A helix-borne glutamate, able to accept hydrogen bonds through both side chain and backbone, marked the site addressed on an XRE-family transcriptional regulator from Pseudomonadota. The binder was a nanobody, numbered sequentially along its chain. All structures were computed, and every effect on binding was inferred from a model's assessment of the interface rather than measured.

Target sequence: MKNKRRSFGKILRQIRVQSGFTQEALGLESGIDRSYISLIERGESSPTLDTILQLCTALDISLSYLAAKYESEMQQE

Starting nanobody: QVQLVESGGGLVRTGGSLRLSCAASGSDVRRLHMKWYRQAPGLQREWIATIYRRRVISYASSVEGRFTGSRENEETVYLYLNNLEPEDTAVYYCEVYQVQEDVSYWGQGTQVTVSS

Folding the sequences together gives this model.
Amino acid sequence: MKNKRRSFGKILRQIRVQSGFTQEALGLESGIDRSYISLIERGESSPTLDTILQLCTALDISLSYLAAKYESEMQQE
Amino acid sequence: QVQLVESGGGLVRTGGSLRLSCAASGSDVRRLHMKWYRQAPGLQREWIATIYRRRVISYASSVEGRFTGSRENEETVYLYLNNLEPEDTAVYYCEVYQVQEDVSYWGQGTQVTVSS
């Protein structure tokens, strides 16, 4: 479970930074607590589906895009 | 496809104010994060502000406290330039970056000139 959470946290951070978001801005835009975003990105918490969908909406990405990035990252580990 | 048009630039004296606007059009304009940049002659483009979809706004330190962004609607944002200095003279651009497609759209820019 830690490798899966670390891989997800890594791709979330990459997409967030590429989109020009701080963790605070993403939290405000998504409605997700900034500290929870930080935990997710560090691999210390597993987000619910609802949290994932809110993050995708704020980042203007599809769920399928996020899933593809995650699967690619998992294969590198 | 996104098209961006900046407007509101002009010539002002030091200490003056301007309101710039950026209007987006096209099929994908809703839910866009809109960024302001400027480019002074001979310098590289400098990020100044990001206006997020839910009206959260981030600023570069060089303009914080003097420039104020706002979003009127999903298609239009403003940048209020206050206490302008000659160093603020530049072409001001808006940008939309679509991370999933890895594509940037830029407007043609609007000139701001601040005289002493």

Residues below belong to the nanobody unless assigned to the target. In the starting design, the first lead, CDR2 lay against target Gly20, Phe21, Ala25, Leu28 and Glu29. His33 of CDR1 also met target Phe21, while CDR3 reached target Ile15, Gln18, Ile61, Ser62 and Tyr65.

Serine in place of Arg54, with isoleucine in place of Gln100, was predicted to diminish binding greatly. Arg54 had hydrogen-bonded to target Glu29 and Gln100 to target Ser62, a bond that isoleucine's side chain cannot make. The variant could not be placed reliably.

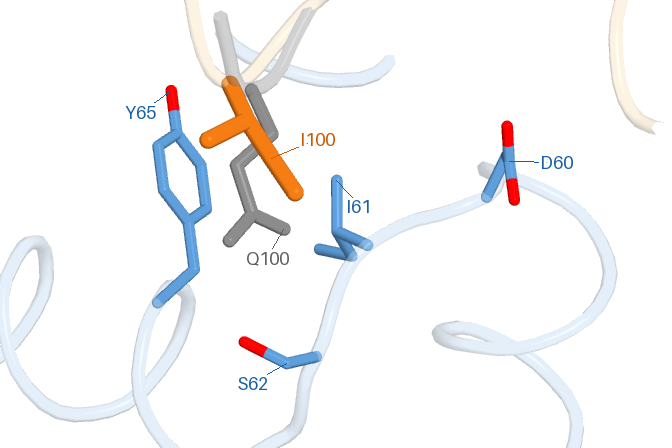
Isoleucine in place of Gln100 near target Ile61, Ser62 and Tyr65, with the old side chain gray, the new one orange and the target blue. The close-ups each come from a single predicted structure, whose polar contacts are dashed; the text goes by what most predictions agree on, which may be fewer bonds.

With valine in place of Tyr52, lysine in place of Arg53 and tryptophan in place of Val99, predicted affinity was far lower. Tyr52 had bonded to the backbone of target Gly20 and covered target Phe21, Ala25 and Glu29, a span beyond valine. Tryptophan may also have crowded target Ile15, although the pose was uncertain.

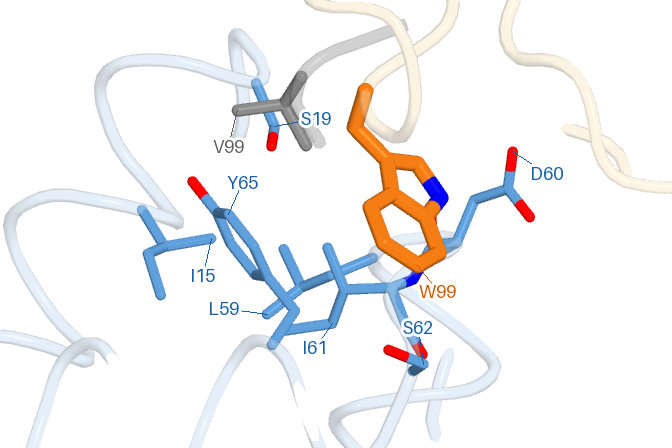
Tryptophan in place of Val99, overlaid on the earlier pose near target Ile15, Ser19 and Ile61.

A variant with threonine in place of Val99 and asparagine in place of Gln100 scored below the current lead. No dependable pose emerged, but threonine brought polarity to a contact with target Ile15, and the shorter amide may have fallen short of target Ser62.

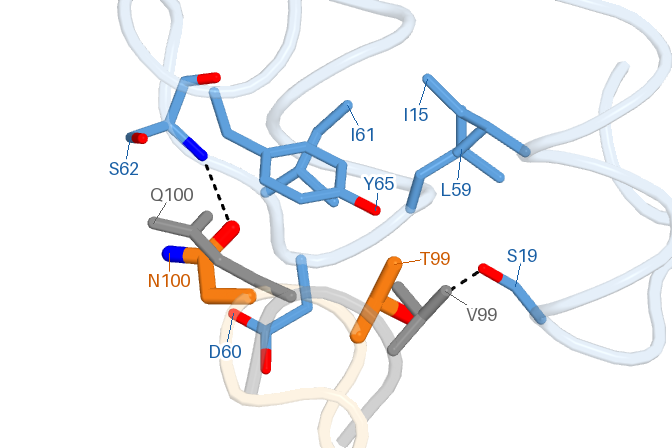
Threonine in place of Val99 and asparagine in place of Gln100, near target Ile15, Ser62 and Tyr65.

Isoleucine in place of both Tyr52 and Arg53, with aspartate in place of Tyr97, was predicted to destabilize the complex severely. The binding mode was unresolved. Losing the ring that covered target Phe21 was one plausible cause.

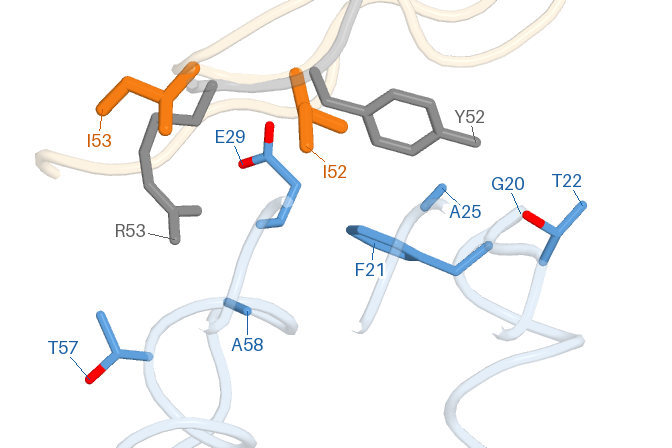
Isoleucine in place of Tyr52 and Arg53, overlaid on the earlier pose near target Gly20, Phe21 and Glu29.

Serine in place of Arg54 and proline in place of Val56 lowered predicted affinity. Val56 had rested on target Leu28, and proline might have distorted the loop beside target Glu29, but no trustworthy pose was available to confirm this.

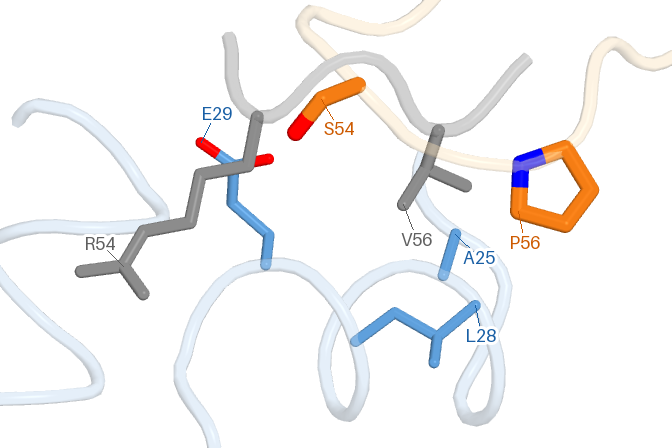
Serine in place of Arg54 and proline in place of Val56, near target Leu28 and Glu29.

Arginine in place of Tyr52, glycine in place of Arg53 and leucine in place of Gln100 together scored far below the current lead. The variant had no well-defined placement, and lacked both the ring that met target Phe21 and the amide that met target Ser62.

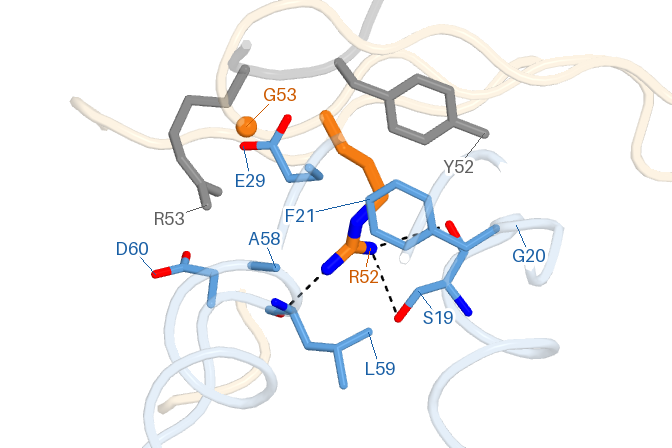
Arginine in place of Tyr52 and glycine in place of Arg53, near target Phe21, Glu29 and Asp60.

Phenylalanine in place of Leu32 left predicted binding essentially unchanged and was not retained. Both side chains only grazed target Asp60, which offers little to a hydrophobic group.

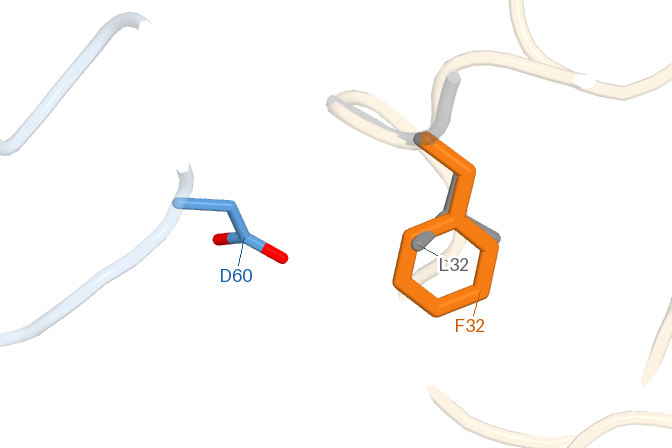
Phenylalanine in place of Leu32, beside target Asp60.

Proline in place of Leu32, lysine in place of Arg54 and threonine in place of Val56 were predicted to boost binding, and this variant became the current lead. Pro32 made no persistent contact, and Lys54 preserved arginine's interactions. Whereas valine had met only target Leu28, Thr56 also packed against target Ala25 and Glu29 and hydrogen-bonded to the glutamate through side chain and backbone. Adding a hydroxyl to a valine-like shape was the likeliest source of the gain, though it was not isolated.

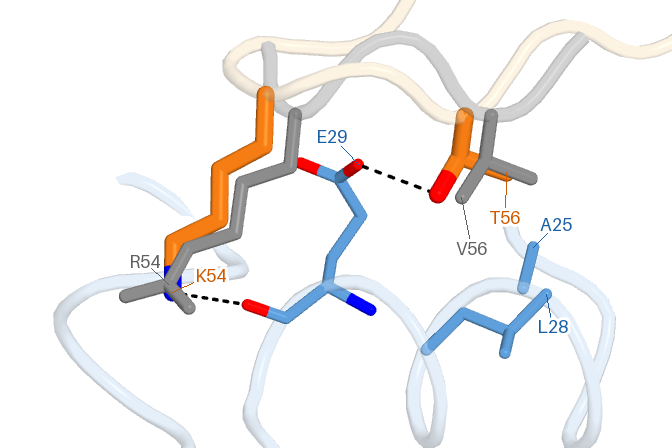
Threonine in place of Val56 and lysine in place of Arg54, near target Ala25, Leu28 and Glu29.

Serine in place of both Arg30 and Tyr52 was predicted to diminish binding sharply. Arg30's salt bridge to target Asp60 disappeared. Ser52 still touched target Phe21 and bonded to target Glu29, but no longer reached target Gly20 or Ala25, and Thr56 lost its backbone bond. New bonds from Lys35 and Thr50 to the target backbone apparently could not compensate.

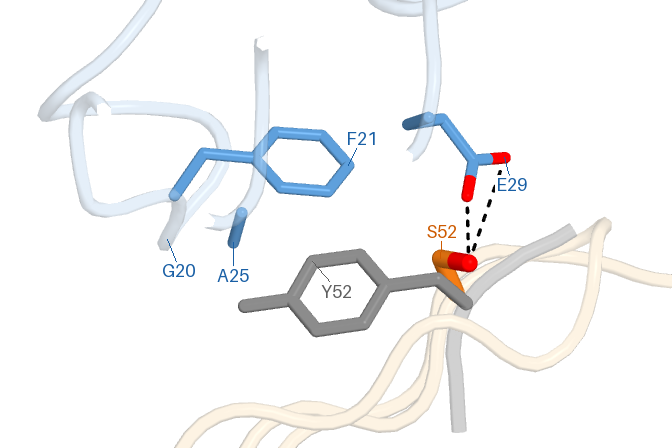
Serine in place of Tyr52, near target Gly20, Phe21, Ala25 and Glu29.

Predicted affinity was much lower with alanine in place of Arg53, serine in place of Thr56 and tryptophan in place of Tyr97. Ala53 forfeited the salt bridge that arginine made to target Asp60 in the current lead. Ser56 kept a hydrogen bond to target Glu29 but lost threonine's packing and backbone bond. Trp97 met target Gln18 and Ser19 as tyrosine had, pointing to the CDR2 mutations as the cause.

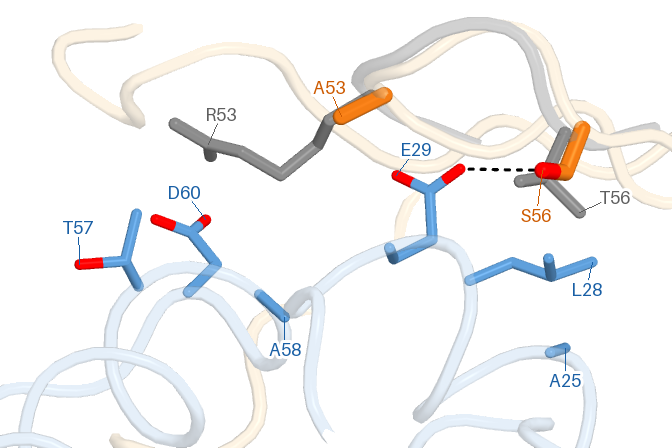
Serine in place of Thr56 and alanine in place of Arg53, near target Leu28, Glu29 and Asp60.

Glycine in place of Arg55, on its own, was predicted to stabilize the complex and was carried forward. Both residues only brushed target Glu29, so contacts did not explain the gain; glycine may have eased the CDR2 turn.

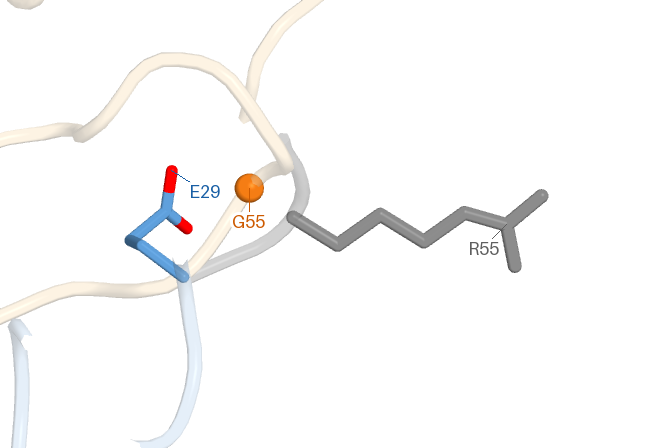
Glycine in place of Arg55, beside target Glu29.

Tyrosine in place of Lys35, histidine in place of Tyr52 and leucine in place of Arg53 scored well below the current lead. Tyr35 gained a bond to the backbone of target Ser19, but the shorter His52 missed target Gly20 and Ala25. Leu53 gave up both the backbone bond to target Glu29 and the salt bridge to target Asp60.

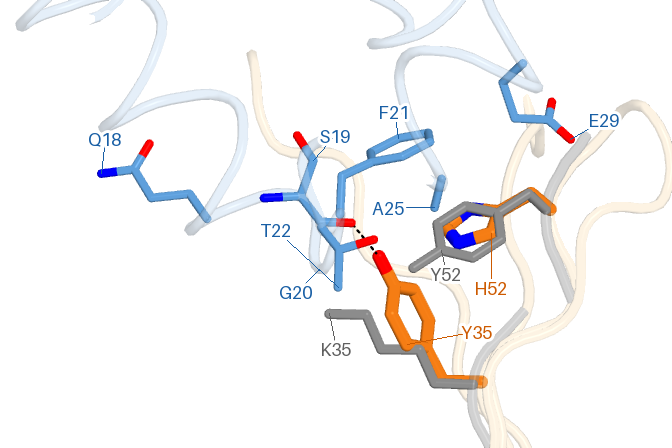
Histidine in place of Tyr52 and tyrosine in place of Lys35, near target Ser19, Gly20 and Phe21.

Arginine in place of Lys35, leucine in place of Ser58 and threonine in place of Tyr97 scored about level with the current lead, which was kept. Position 35 stayed peripheral. Leu58 gained packing against target Ala25, perhaps offsetting the loss of Tyr97's contacts with target Gln18 and Ser19.

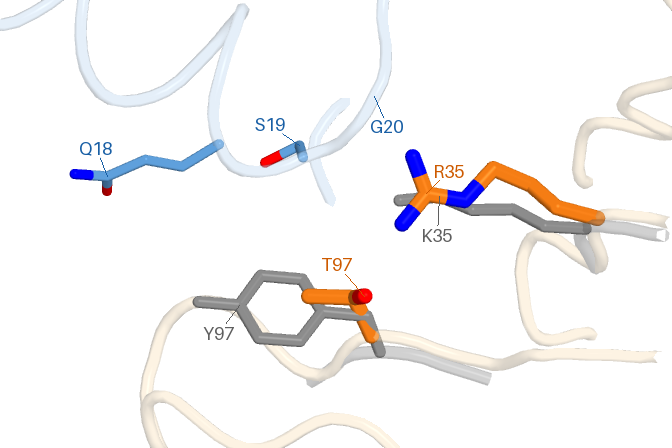
Threonine in place of Tyr97 and arginine in place of Lys35, near target Gln18, Ser19 and Gly20.

Asparagine in place of Arg31 and serine in place of His33 raised predicted affinity, and both entered the current lead. The contacts gave no explanation: position 31 stayed clear of the target, Ser33 scarcely reached target Phe21 where histidine had packed, and Lys54 lost a bond to the backbone of target Glu29.

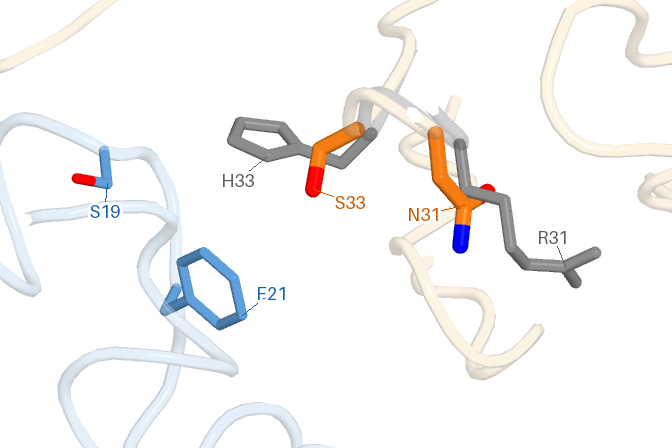
Serine in place of His33 and asparagine in place of Arg31, with target Ser19 and Phe21.

Phenylalanine in place of Tyr97, lysine in place of Gln98 and glycine in place of Asp102 were predicted to destabilize the complex. Phe97 kept target Gln18 but lost target Ser19, and position 102 remained out of contact. Lys98 formed a new salt bridge to target Asp60, possibly competing with Arg53.

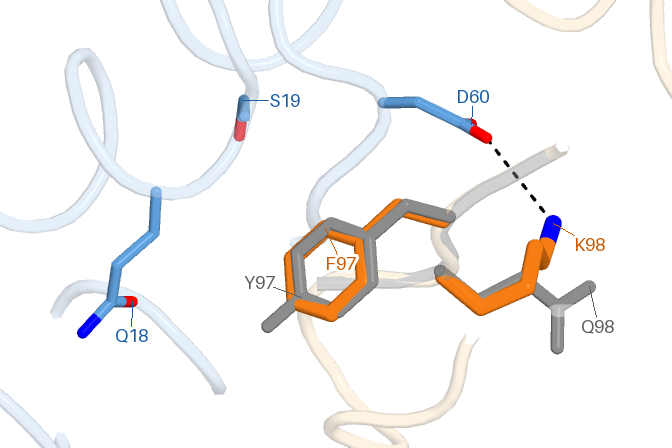
Phenylalanine in place of Tyr97 and lysine in place of Gln98, near target Gln18, Ser19 and Asp60.

Leucine in place of Thr56 was predicted to diminish binding greatly. It still packed against target Ala25 and Leu28 but lost every contact with target Glu29. As the only mutation, it suggested that hydrophobic bulk could not substitute for threonine's hydrogen bonds.

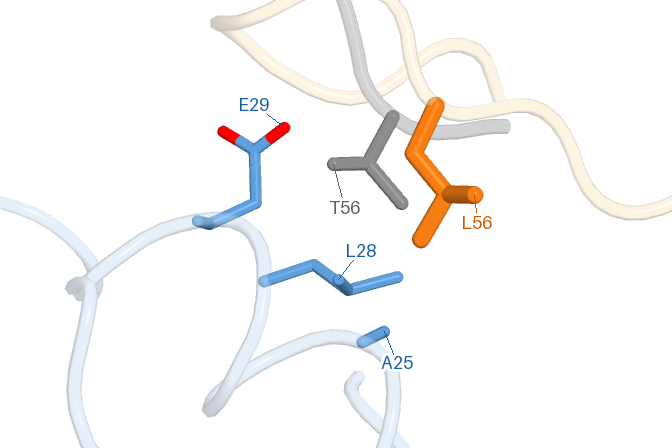
Leucine in place of Thr56, near target Ala25, Leu28 and Glu29.

Threonine in place of Ile57, phenylalanine in place of Tyr97 and glycine in place of Asp102 made little difference to predicted affinity and were not adopted. Positions 57 and 102 lay off the interface. Phe97 again lost target Ser19, while Val99 gained contacts with target Ser19, Ile61 and Tyr65. This cast suspicion on Lys98 in the earlier variant that shared Phe97 and Gly102.

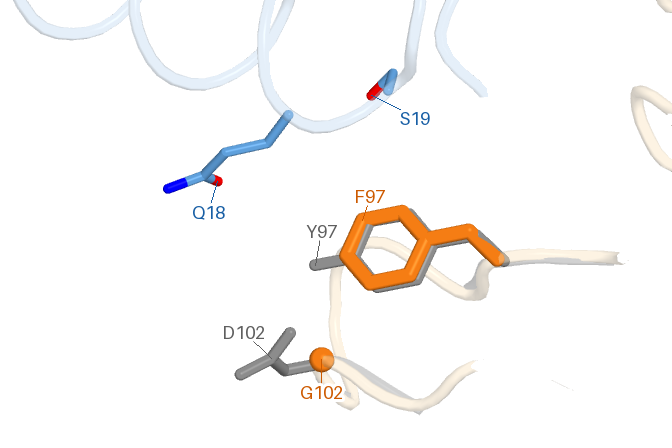
Phenylalanine in place of Tyr97 and glycine in place of Asp102, with target Gln18 and Ser19.

The best design overall carried Asn31, Pro32, Ser33, Lys54, Gly55 and Thr56. It scored far above the starting nanobody, although its interface was predicted with only moderate confidence.

Final nanobody: QVQLVESGGGLVRTGGSLRLSCAASGSDVRNPSMKWYRQAPGLQREWIATIYRKGTISYASSVEGRFTGSRENEETVYLYLNNLEPEDTAVYYCEVYQVQEDVSYWGQGTQVTVSS

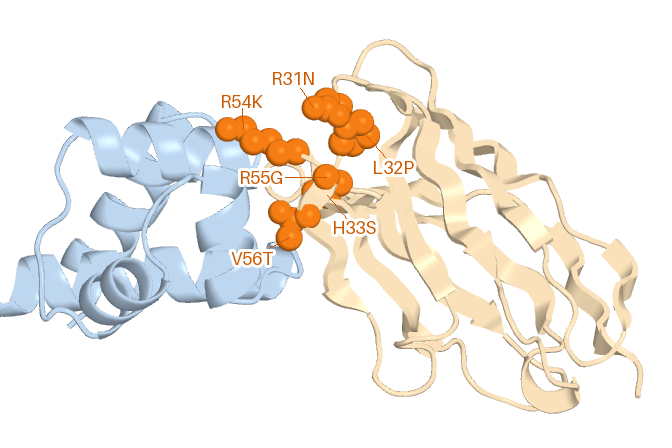
The final complex, with the target pale blue, the nanobody pale orange and the mutated side chains as orange spheres.

The predictions favored a CDR2 wrapped around target Glu29, with backbone hydrogen bonds from positions 53 through 56. Position 56 was best served by threonine, which combined a hydroxyl for that glutamate with packing against target Ala25 and Leu28. Glycine suited position 55, and lysine was accommodated at 54. Tyr52 covered target Phe21 and bonded to target Gly20, Arg53 paired with target Asp60, and the amide of Gln100 bonded to target Ser62. Every variant replacing one of these three scored lower, though always alongside other mutations. Position 97, facing target Gln18 and Ser19, was more tolerant. The predictions argued against a purely hydrophobic side chain at 56, against giving up the tyrosine at 52 or the charge at 53 and, more tentatively, against a lysine at 98.